The target is cystatin-B.

Target sequence: MMCGAPSAAQPATAETQNMADQVRSQLEEKENKKFPVFEAVSFRSQVVAGTNYFIKVHVGDEEFVHLRVFQSLPHENKPLTLSNYQTNKAKHDELSYF

Starting nanobody, numbered sequentially along the chain like the target: QVKLQESGGGLVQPGESLTLSCAVSVRISSFLYVGWYRQAPGKQREMVASINFTGGTYYLDSVKGRFTVSRDNTKNTVKLQMNSLKPEDTAIYYCNAQGYEDGLVVNYWGQGTQVTVSS

Folding the sequences together gives this model.
């Protein structure tokens, strides 16, 4: 299926933070560490069969992570999935497709 | 406690329009999807229209171009504008809100409002 281009970056909302919170444990398991600071800062979205969200999350100090979170179609009733991520990002690193 | 209350159903003639409205007892920004399902007699409930928190919309193919889902986070309402109604659209329409708790999908439903399109 042909995917649309990701949207322009937008400031995080309460919904973005909720989405980050829902996949936080998936990241913690993959990184084998806890993230007591996990503040969504900005996001981009991309329509696929569902929606990919690319979320910049502040994890303390000057360290950021970028998450790719997949939200399936509504009737599929599937949980949010952390499908990819990037660590060791800086505040002004661009949210890109990954 | 999440409550959803539909209104706006009724009896109409083919080609007419109706607007369904759903009042949600909590902030609808708490949900990743809000929208509408319908169930005709003897049929399974099917998704009609849904809208995610960024405004992306999803429609059943047979209603695309005729129905429009929208939300108002300030009024905590979800609306379904139904144009060019057909007898096939006759069903009970349910408001739905979908969220996540502990990684599990949770769906909340209203009581339903009847839409009848006469022949």
């Amino acid at each position: 299926m042909m995917c649309g281009a990701p949207s322009a970056a937008q400031p995080a909302t309460a919904e973005t933070q909720n989405m980050a919170d829902q996949v936080r444990s998936q990241l913690e398991e993959k990184e084998n560490k806890k993230f007591p600071v996990f503040e969504a800062v900005s996001f981009r979205s991309q329509v696929v069969a569902g929606t990919n969200y690319f979320i910049k999350v502040h994890v303390g100090d000057e360290e950021f992570v970028h998450l790719r979170v997949f939200q399936s179609l509504p009737h599929e009733n599937k949980p949010l999935t952390l499908s990819n991520y990037q660590t060791n990002k800086a505040k002004h690193d661009e949210l890109s497709y990954f | 406690q999440v409550k959803l209350q539909e209104s706006g159903g009724g009896l109409v003639q083919p080609g007419e329009s109706l607007t369904l409205s759903c009042a949600v007892s909590v902030r609808i920004s708490s949900f990743l999807y809000v929208g509408w399902y319908r169930q005709a007699p003897g049929k399974q409930r099917e998704m009609v229209a849904s809208i995610n928190f960024t405004g992306g919309t999803y429609y059943l193919d047979s209603v695309k171009g005729r129905f429009t889902v929208s939300r108002d986070n300030t009024k905590n309402t979800v609306k379904l504008q139904m144009n060019s109604l057909k007898p096939e659209d006759t069903a009970i329409y349910y408001c739905n809100a979908q969220g996540y708790e502990d990684g599990l999908v949770v769906n909340y439903w209203g009581q339903g409002t009847q839409v009848t399109v006469s022949s």

All structures and binding effects described here are predicted by computer, not measured in a laboratory.

What does Y33T + G56I do to the starting nanobody? In CDR1, Tyr33 lies against target Gln71, Leu73 and Pro74 and hydrogen-bonds to the Ser72 backbone; Gly56 in CDR2 has no steady contact.

Prediction: The pair is expected to help, and this design becomes the incumbent. Thr33 hydrogen-bonds to target Gln71 and still touches Pro74, while Ile56 reaches target Val47. A compact polar group and an added hydrophobic contact could both contribute.

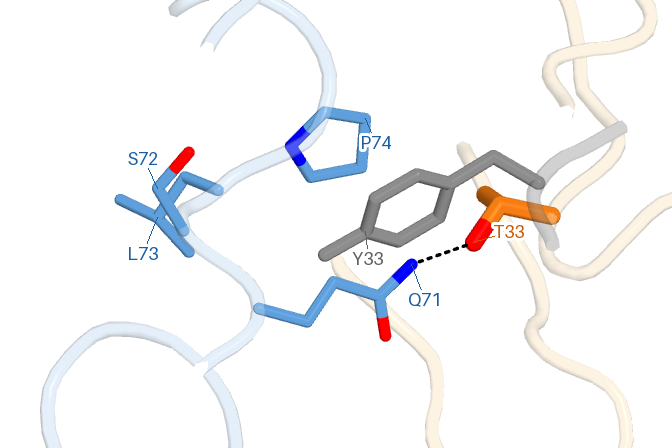
Y33T near target Gln71, Ser72, Leu73 and Pro74, with the old side chain gray, the new one orange and target residues blue. Each close-up shows one of several predicted models, with close polar atoms joined by dashes; the text follows the consensus of the predictions, so the two can differ.

How does T54P fare in CDR2, where Thr54 rests on target Phe43?

Prediction: The modelled interaction gets stronger, so Pro54 joins the incumbent. It touches both Phe43 and Tyr53 of the target, and binder Asn52 gains a hydrogen bond to target Thr51. Proline's nonpolar ring probably suits these aromatics and may also steady the loop.

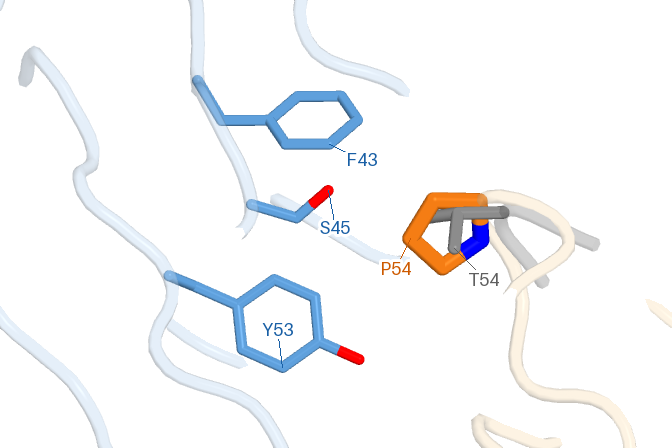
T54P beside target Phe43, Ser45 and Tyr53.

What about Y100R + G103Y in CDR3? Tyr100 lies against target Gln22, Pro79 and Leu80, and both binder residues form backbone hydrogen bonds with Gln22.

Prediction: The design underperforms badly in silico, yields no reliable binding geometry and is dropped. Arginine may suit the largely nonpolar patch poorly, or the loop may need glycine's flexibility; the effects cannot be separated here.

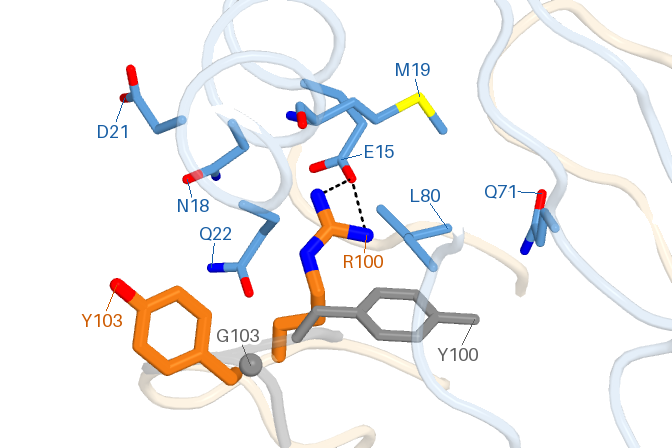
Y100R + G103Y, with target residues including Met19, Gln22 and Leu80.

What follows from N107G, given that Asn107 in CDR3 hydrogen-bonds to target Asn77?

Prediction: This substitution is expected to hurt greatly, and the incumbent stays. Gly107 makes no lasting contact, and binder Gln98 stops leaning on target Pro74. The amide probably helps anchor CDR3 to this target loop.

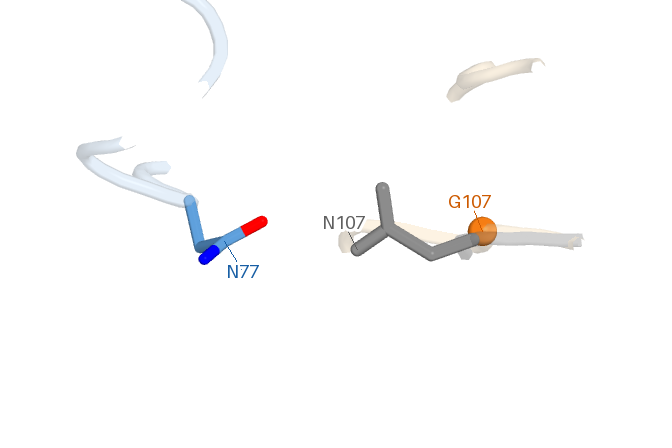
N107G beside target Asn77.

How does F53R + Q98N compare? Phe53 in CDR2 contacts target Glu15, Phe43 and Tyr53, while Gln98 in CDR3 hydrogen-bonds to target Asn77 and the Pro74 backbone.

Prediction: The modelled interaction gets much weaker, with no dependable placement on the target, and the pair is discarded. Losing the aromatic ring could be responsible, as could shortening the amide's reach.

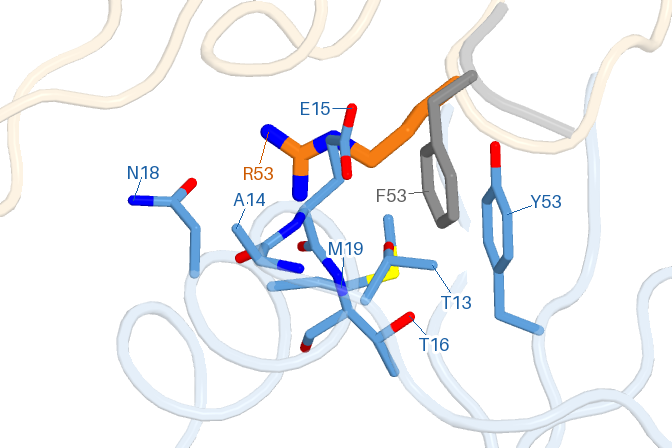
F53R, laid onto the earlier design's pose, near target residues including Glu15, Met19 and Tyr53.

What happens with V105N, where Val105 in CDR3 sits against target Asn77 and Lys78?

Prediction: It underperforms the incumbent in silico, so valine remains. Asn105 touches only target Asn77, and framework Tyr37 loses contact with target His75. Valine's branched, nonpolar shape seems a better fit against this loop.

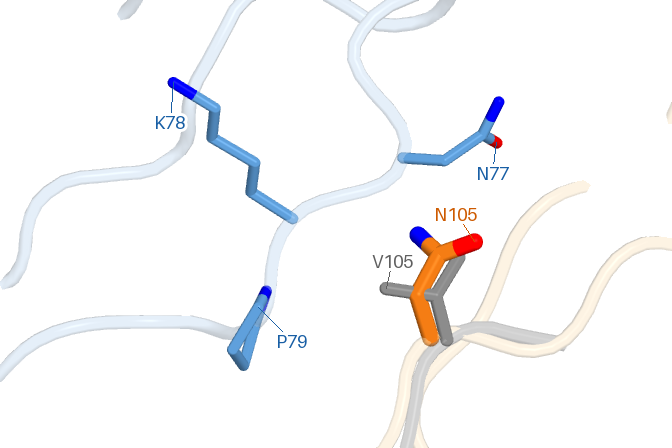
V105N beside target Asn77, Lys78 and Pro79.

And P54I + V105P? Pro54 meets target Phe43 and Tyr53, and Val105 meets target Asn77 and Lys78.

Prediction: The combination is expected to hurt and is set aside. Pro105 keeps valine's contacts, but Ile54 misses target Tyr53, and binder Asn52 loses its bond to target Thr51. That points toward position 54, although proline could also strain CDR3.

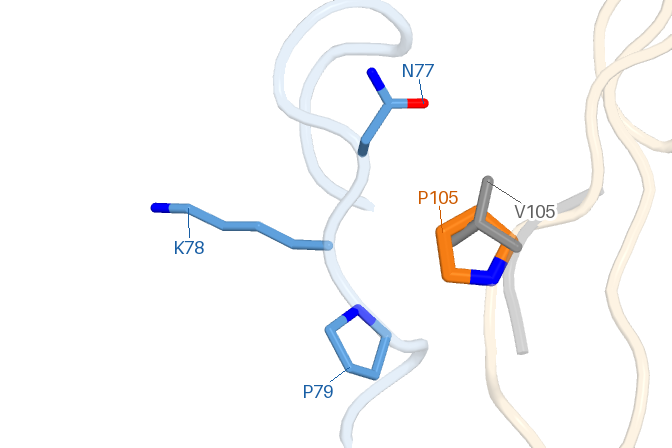
V105P beside target Asn77, Lys78 and Pro79.

What does P54R alone do, replacing the ring that rests on target Phe43 and Tyr53?

Prediction: The design falls far below the incumbent in silico, and no trustworthy complex emerges. A long, flexible, charged side chain is probably a poor match for this aromatic surface. Pro54 stays.

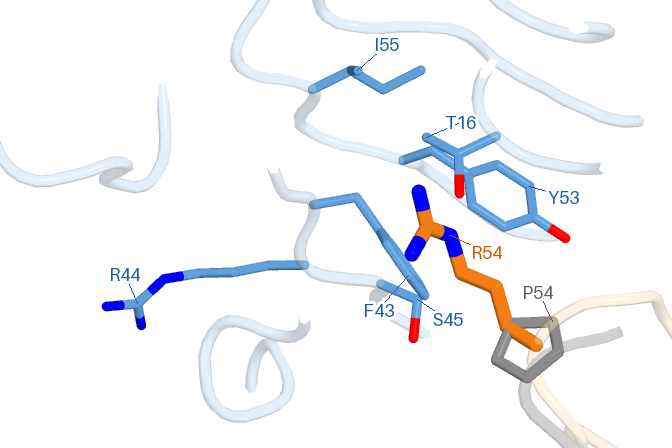
P54R, laid onto the earlier design's pose, near target residues including Phe43, Arg44 and Tyr53.

What is the effect of Y100S, at the tyrosine covering target Gln22, Pro79 and Leu80?

Prediction: A much weaker modelled interaction results, and the substitution is rejected. The binder cannot be placed with confidence. Serine could still make a backbone hydrogen bond, so the loss of the broad ring is the likely cause.

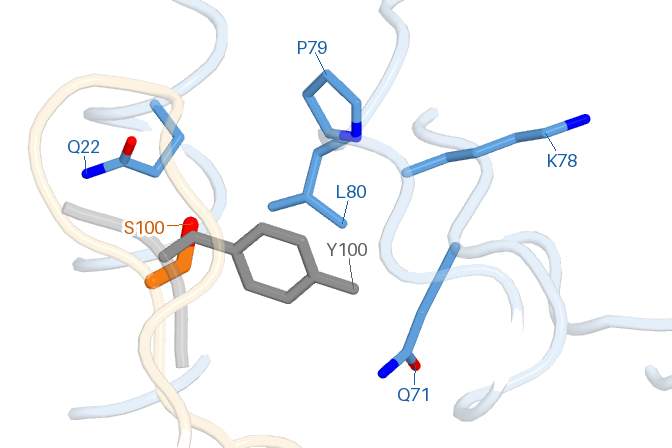
Y100S, with target residues including Gln22, Pro79 and Leu80.

How does S29A + Y58I fare? Ser29 in CDR1 only grazes target Glu15, and Tyr58 in CDR2 lies on target Leu73.

Prediction: These substitutions are expected to hurt, leaving the incumbent in place. Ala29 stays peripheral and Ile58 merely brushes target Leu73 and Pro74. Binder Met47 and Gln98 also lose packing against target His75 and Pro74, respectively. Isoleucine may lack the reach to support this region.

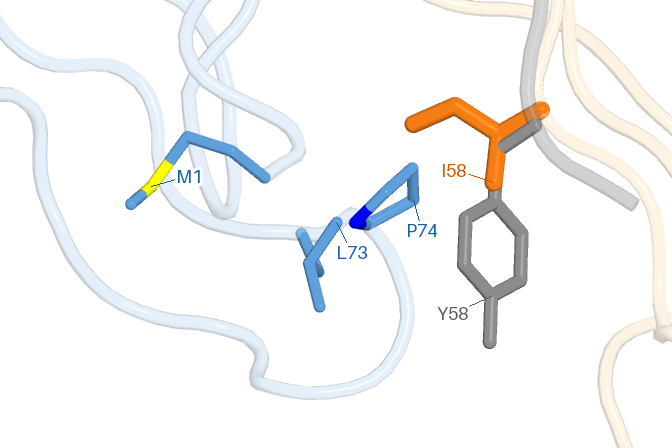
Y58I near target Met1, Leu73 and Pro74.

What comes of F31V + V34L in CDR1, where Phe31 skims target Glu15 and Val34 has no steady contact?

Prediction: The design outperforms the incumbent in silico and replaces it. Neither new side chain adds a contact, but binder Arg27 now forms a salt bridge with target Glu15, and binder Ser29 meets target Ala14. Framework Tyr37 leaves target His75. The benefit is probably indirect, through a reshaped CDR1.

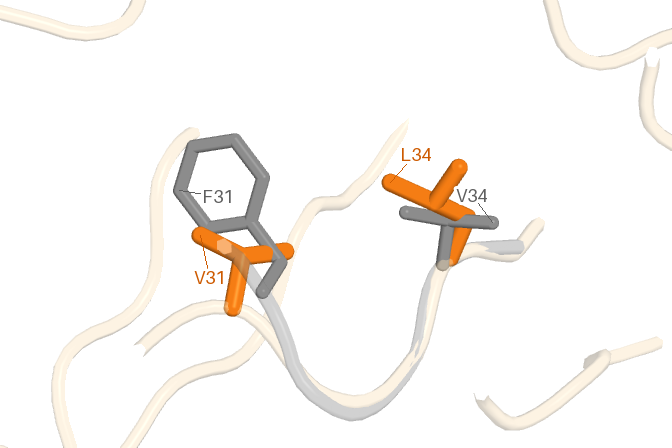
F31V + V34L, with no target residue close enough to be drawn.

What does L32P do in CDR1, where Leu32 presses against target Glu15?

Prediction: The modelled interaction gets weaker, so leucine is retained. Pro32 hardly reaches target Glu15 and Gln71, and the contacts of binder Arg27 and Ser29 disappear. Proline's constrained backbone probably disturbs the loop shape that supports them.

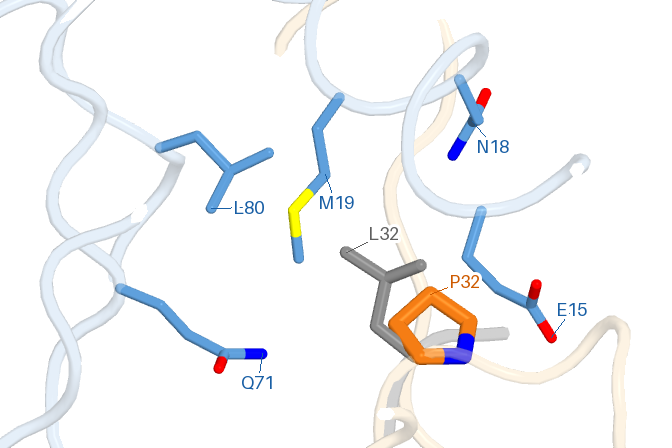
L32P, with target residues including Glu15, Met19 and Gln71.

How does F53Y + Y100W compare? Phe53 now touches target Glu15, Met19, Phe43 and Tyr53, while Tyr100 covers target Gln22, Pro79 and Leu80.

Prediction: The pair underperforms in silico and is not kept. Both rings preserve those contacts. Binder Tyr53 adds a hydrogen bond to target Thr16, and Trp100 reaches target Gln71 and bonds to the Lys78 backbone. The contacts do not explain the decline.

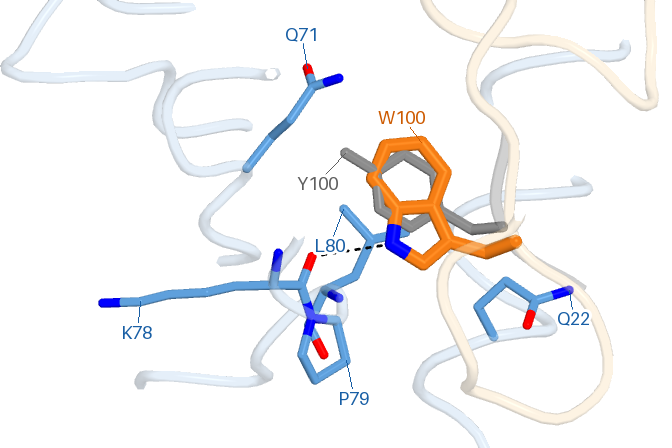
Y100W, with target residues including Gln22, Gln71, Pro79 and Leu80.

What about V31F + I56A, where Val31 grazes target Glu15 and Ile56 rests on target Val47?

Prediction: This design is expected to hurt binding substantially, and the incumbent stands. Ala56 scarcely reaches target Val47. With Phe31 back, binder Arg27 and Ser29 lose their contacts even though Leu34 remains, suggesting that position 31 influences the loop's placement. Either substitution could contribute to the drop.

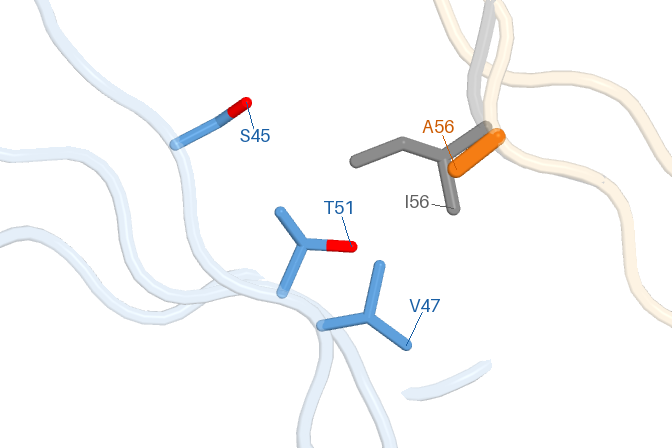
I56A near target Ser45, Val47 and Thr51.

What follows from S30I + P54T? Ser30 in CDR1 brushes target Asn18, and Pro54 lies on target Phe43 and Tyr53.

Prediction: The modelled interaction weakens, and neither substitution is adopted. Ile30 settles against target Asn18, but Thr54 misses target Tyr53. The salt bridge from binder Arg27 and the bond from binder Asn52 to target Thr51 both vanish, and these losses plausibly outweigh the added packing.

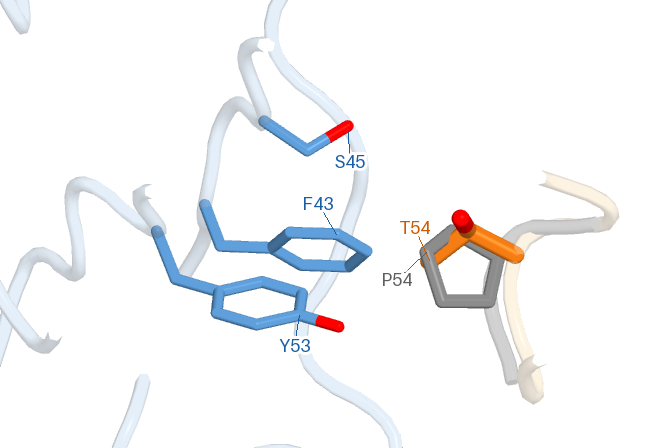
P54T beside target Phe43, Ser45 and Tyr53.

How does F53I + P54T fare? Both binder residues contact target Phe43 and Tyr53, and Phe53 also meets target Glu15 and Met19.

Prediction: It underperforms in silico, so the incumbent is unchanged. Ile53 keeps only target Glu15 and Met19, while Thr54 shifts to target Ser45. Leaving the target's aromatic pair probably costs more than binder Leu32 and Ile56 gain in new contacts.

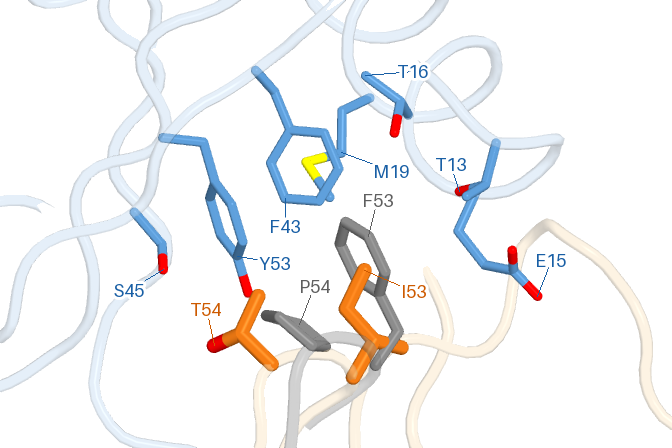
F53I + P54T, with target residues including Glu15, Met19, Phe43 and Tyr53.

What happens with S50V in CDR2, where Ser50 only just touches target Pro74?

Prediction: The substitution is expected to hurt, and serine stays. Val50 packs against target Pro74 and no contact is lost, so the contacts offer no explanation. The branched side chain might crowd its neighbours.

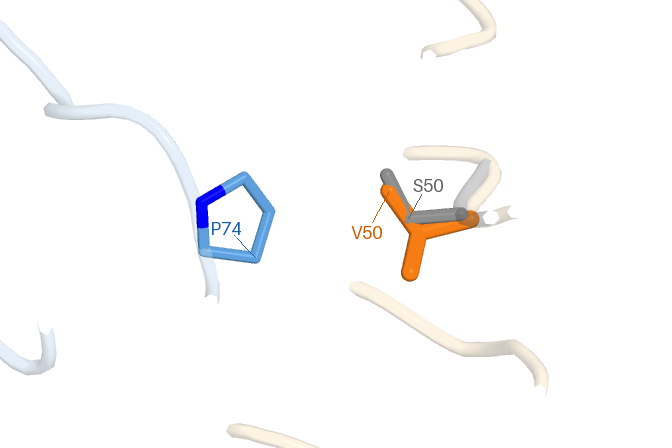
S50V beside target Pro74.

What is the effect of S30P + Y100E? Ser30 skims target Asn18, and Tyr100 lies across target Gln22, Pro79 and Leu80.

Prediction: The modelled interaction becomes far weaker, no credible arrangement is found, and the pair is dropped. As with serine and arginine at position 100, the missing ring is a likely cause, though Pro30 may also distort CDR1.

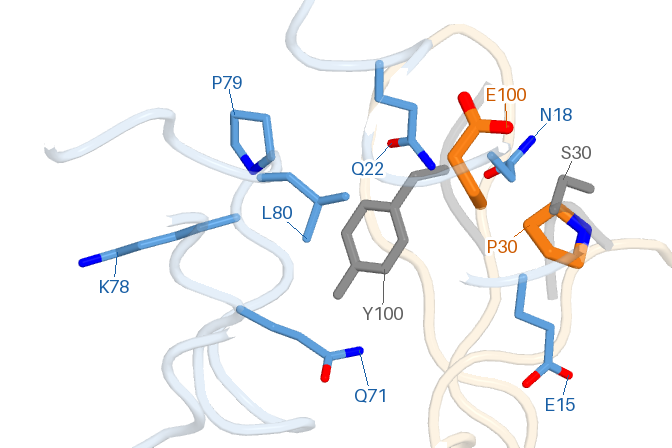
S30P + Y100E, with target residues including Asn18, Gln22, Pro79 and Leu80.

The best design carries F31V + Y33T + V34L + T54P + G56I. It far outperforms the starting nanobody in silico, and its interface is predicted with confidence.

Final sequence: QVKLQESGGGLVQPGESLTLSCAVSVRISSVLTLGWYRQAPGKQREMVASINFPGITYYLDSVKGRFTVSRDNTKNTVKLQMNSLKPEDTAIYYCNAQGYEDGLVVNYWGQGTQVTVSS

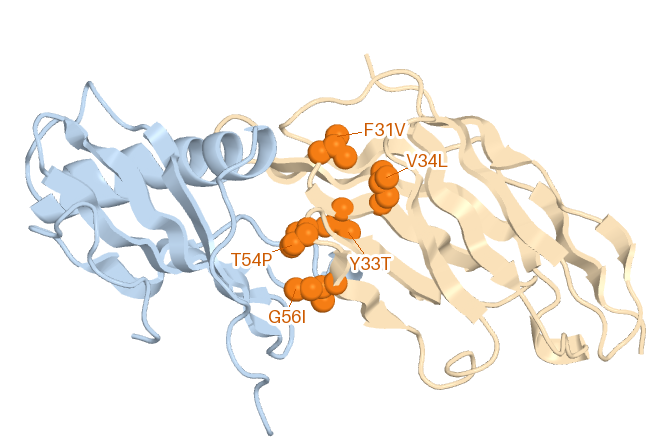
The whole final complex, with the target pale blue, the binder pale orange and side chains that differ from the start as orange spheres.

The predictions favor a binder that covers cystatin-B's nonpolar patches with rings and secures the neighbouring polar groups with hydrogen bonds. In CDR2, that means Phe53 and Pro54 against target Phe43 and Tyr53, Asn52 bonding to target Thr51 and Tyr53, a sizeable hydrophobic residue such as Ile56 on target Val47, and Tyr58 on target Leu73.

In CDR3, they favor aromatic Tyr100 over target Gln22, Pro79 and Leu80, nonpolar Val105 against target residues 77 to 79, and the amides of Gln98 and Asn107 bonding to target Asn77. In CDR1, they favor Thr33 bonding to target Gln71, with Val31, Leu32 and Leu34 in a loop that lets positively charged Arg27 reach target Glu15.

The predictions argue against arginine at binder position 54, removing the ring at 100 or the amide at 107, and proline at 32. They also caution against adding bulk just to gain contacts: the designs with Val50, or with Tyr53 and Trp100 together, touch more of the target yet are predicted to bind less well.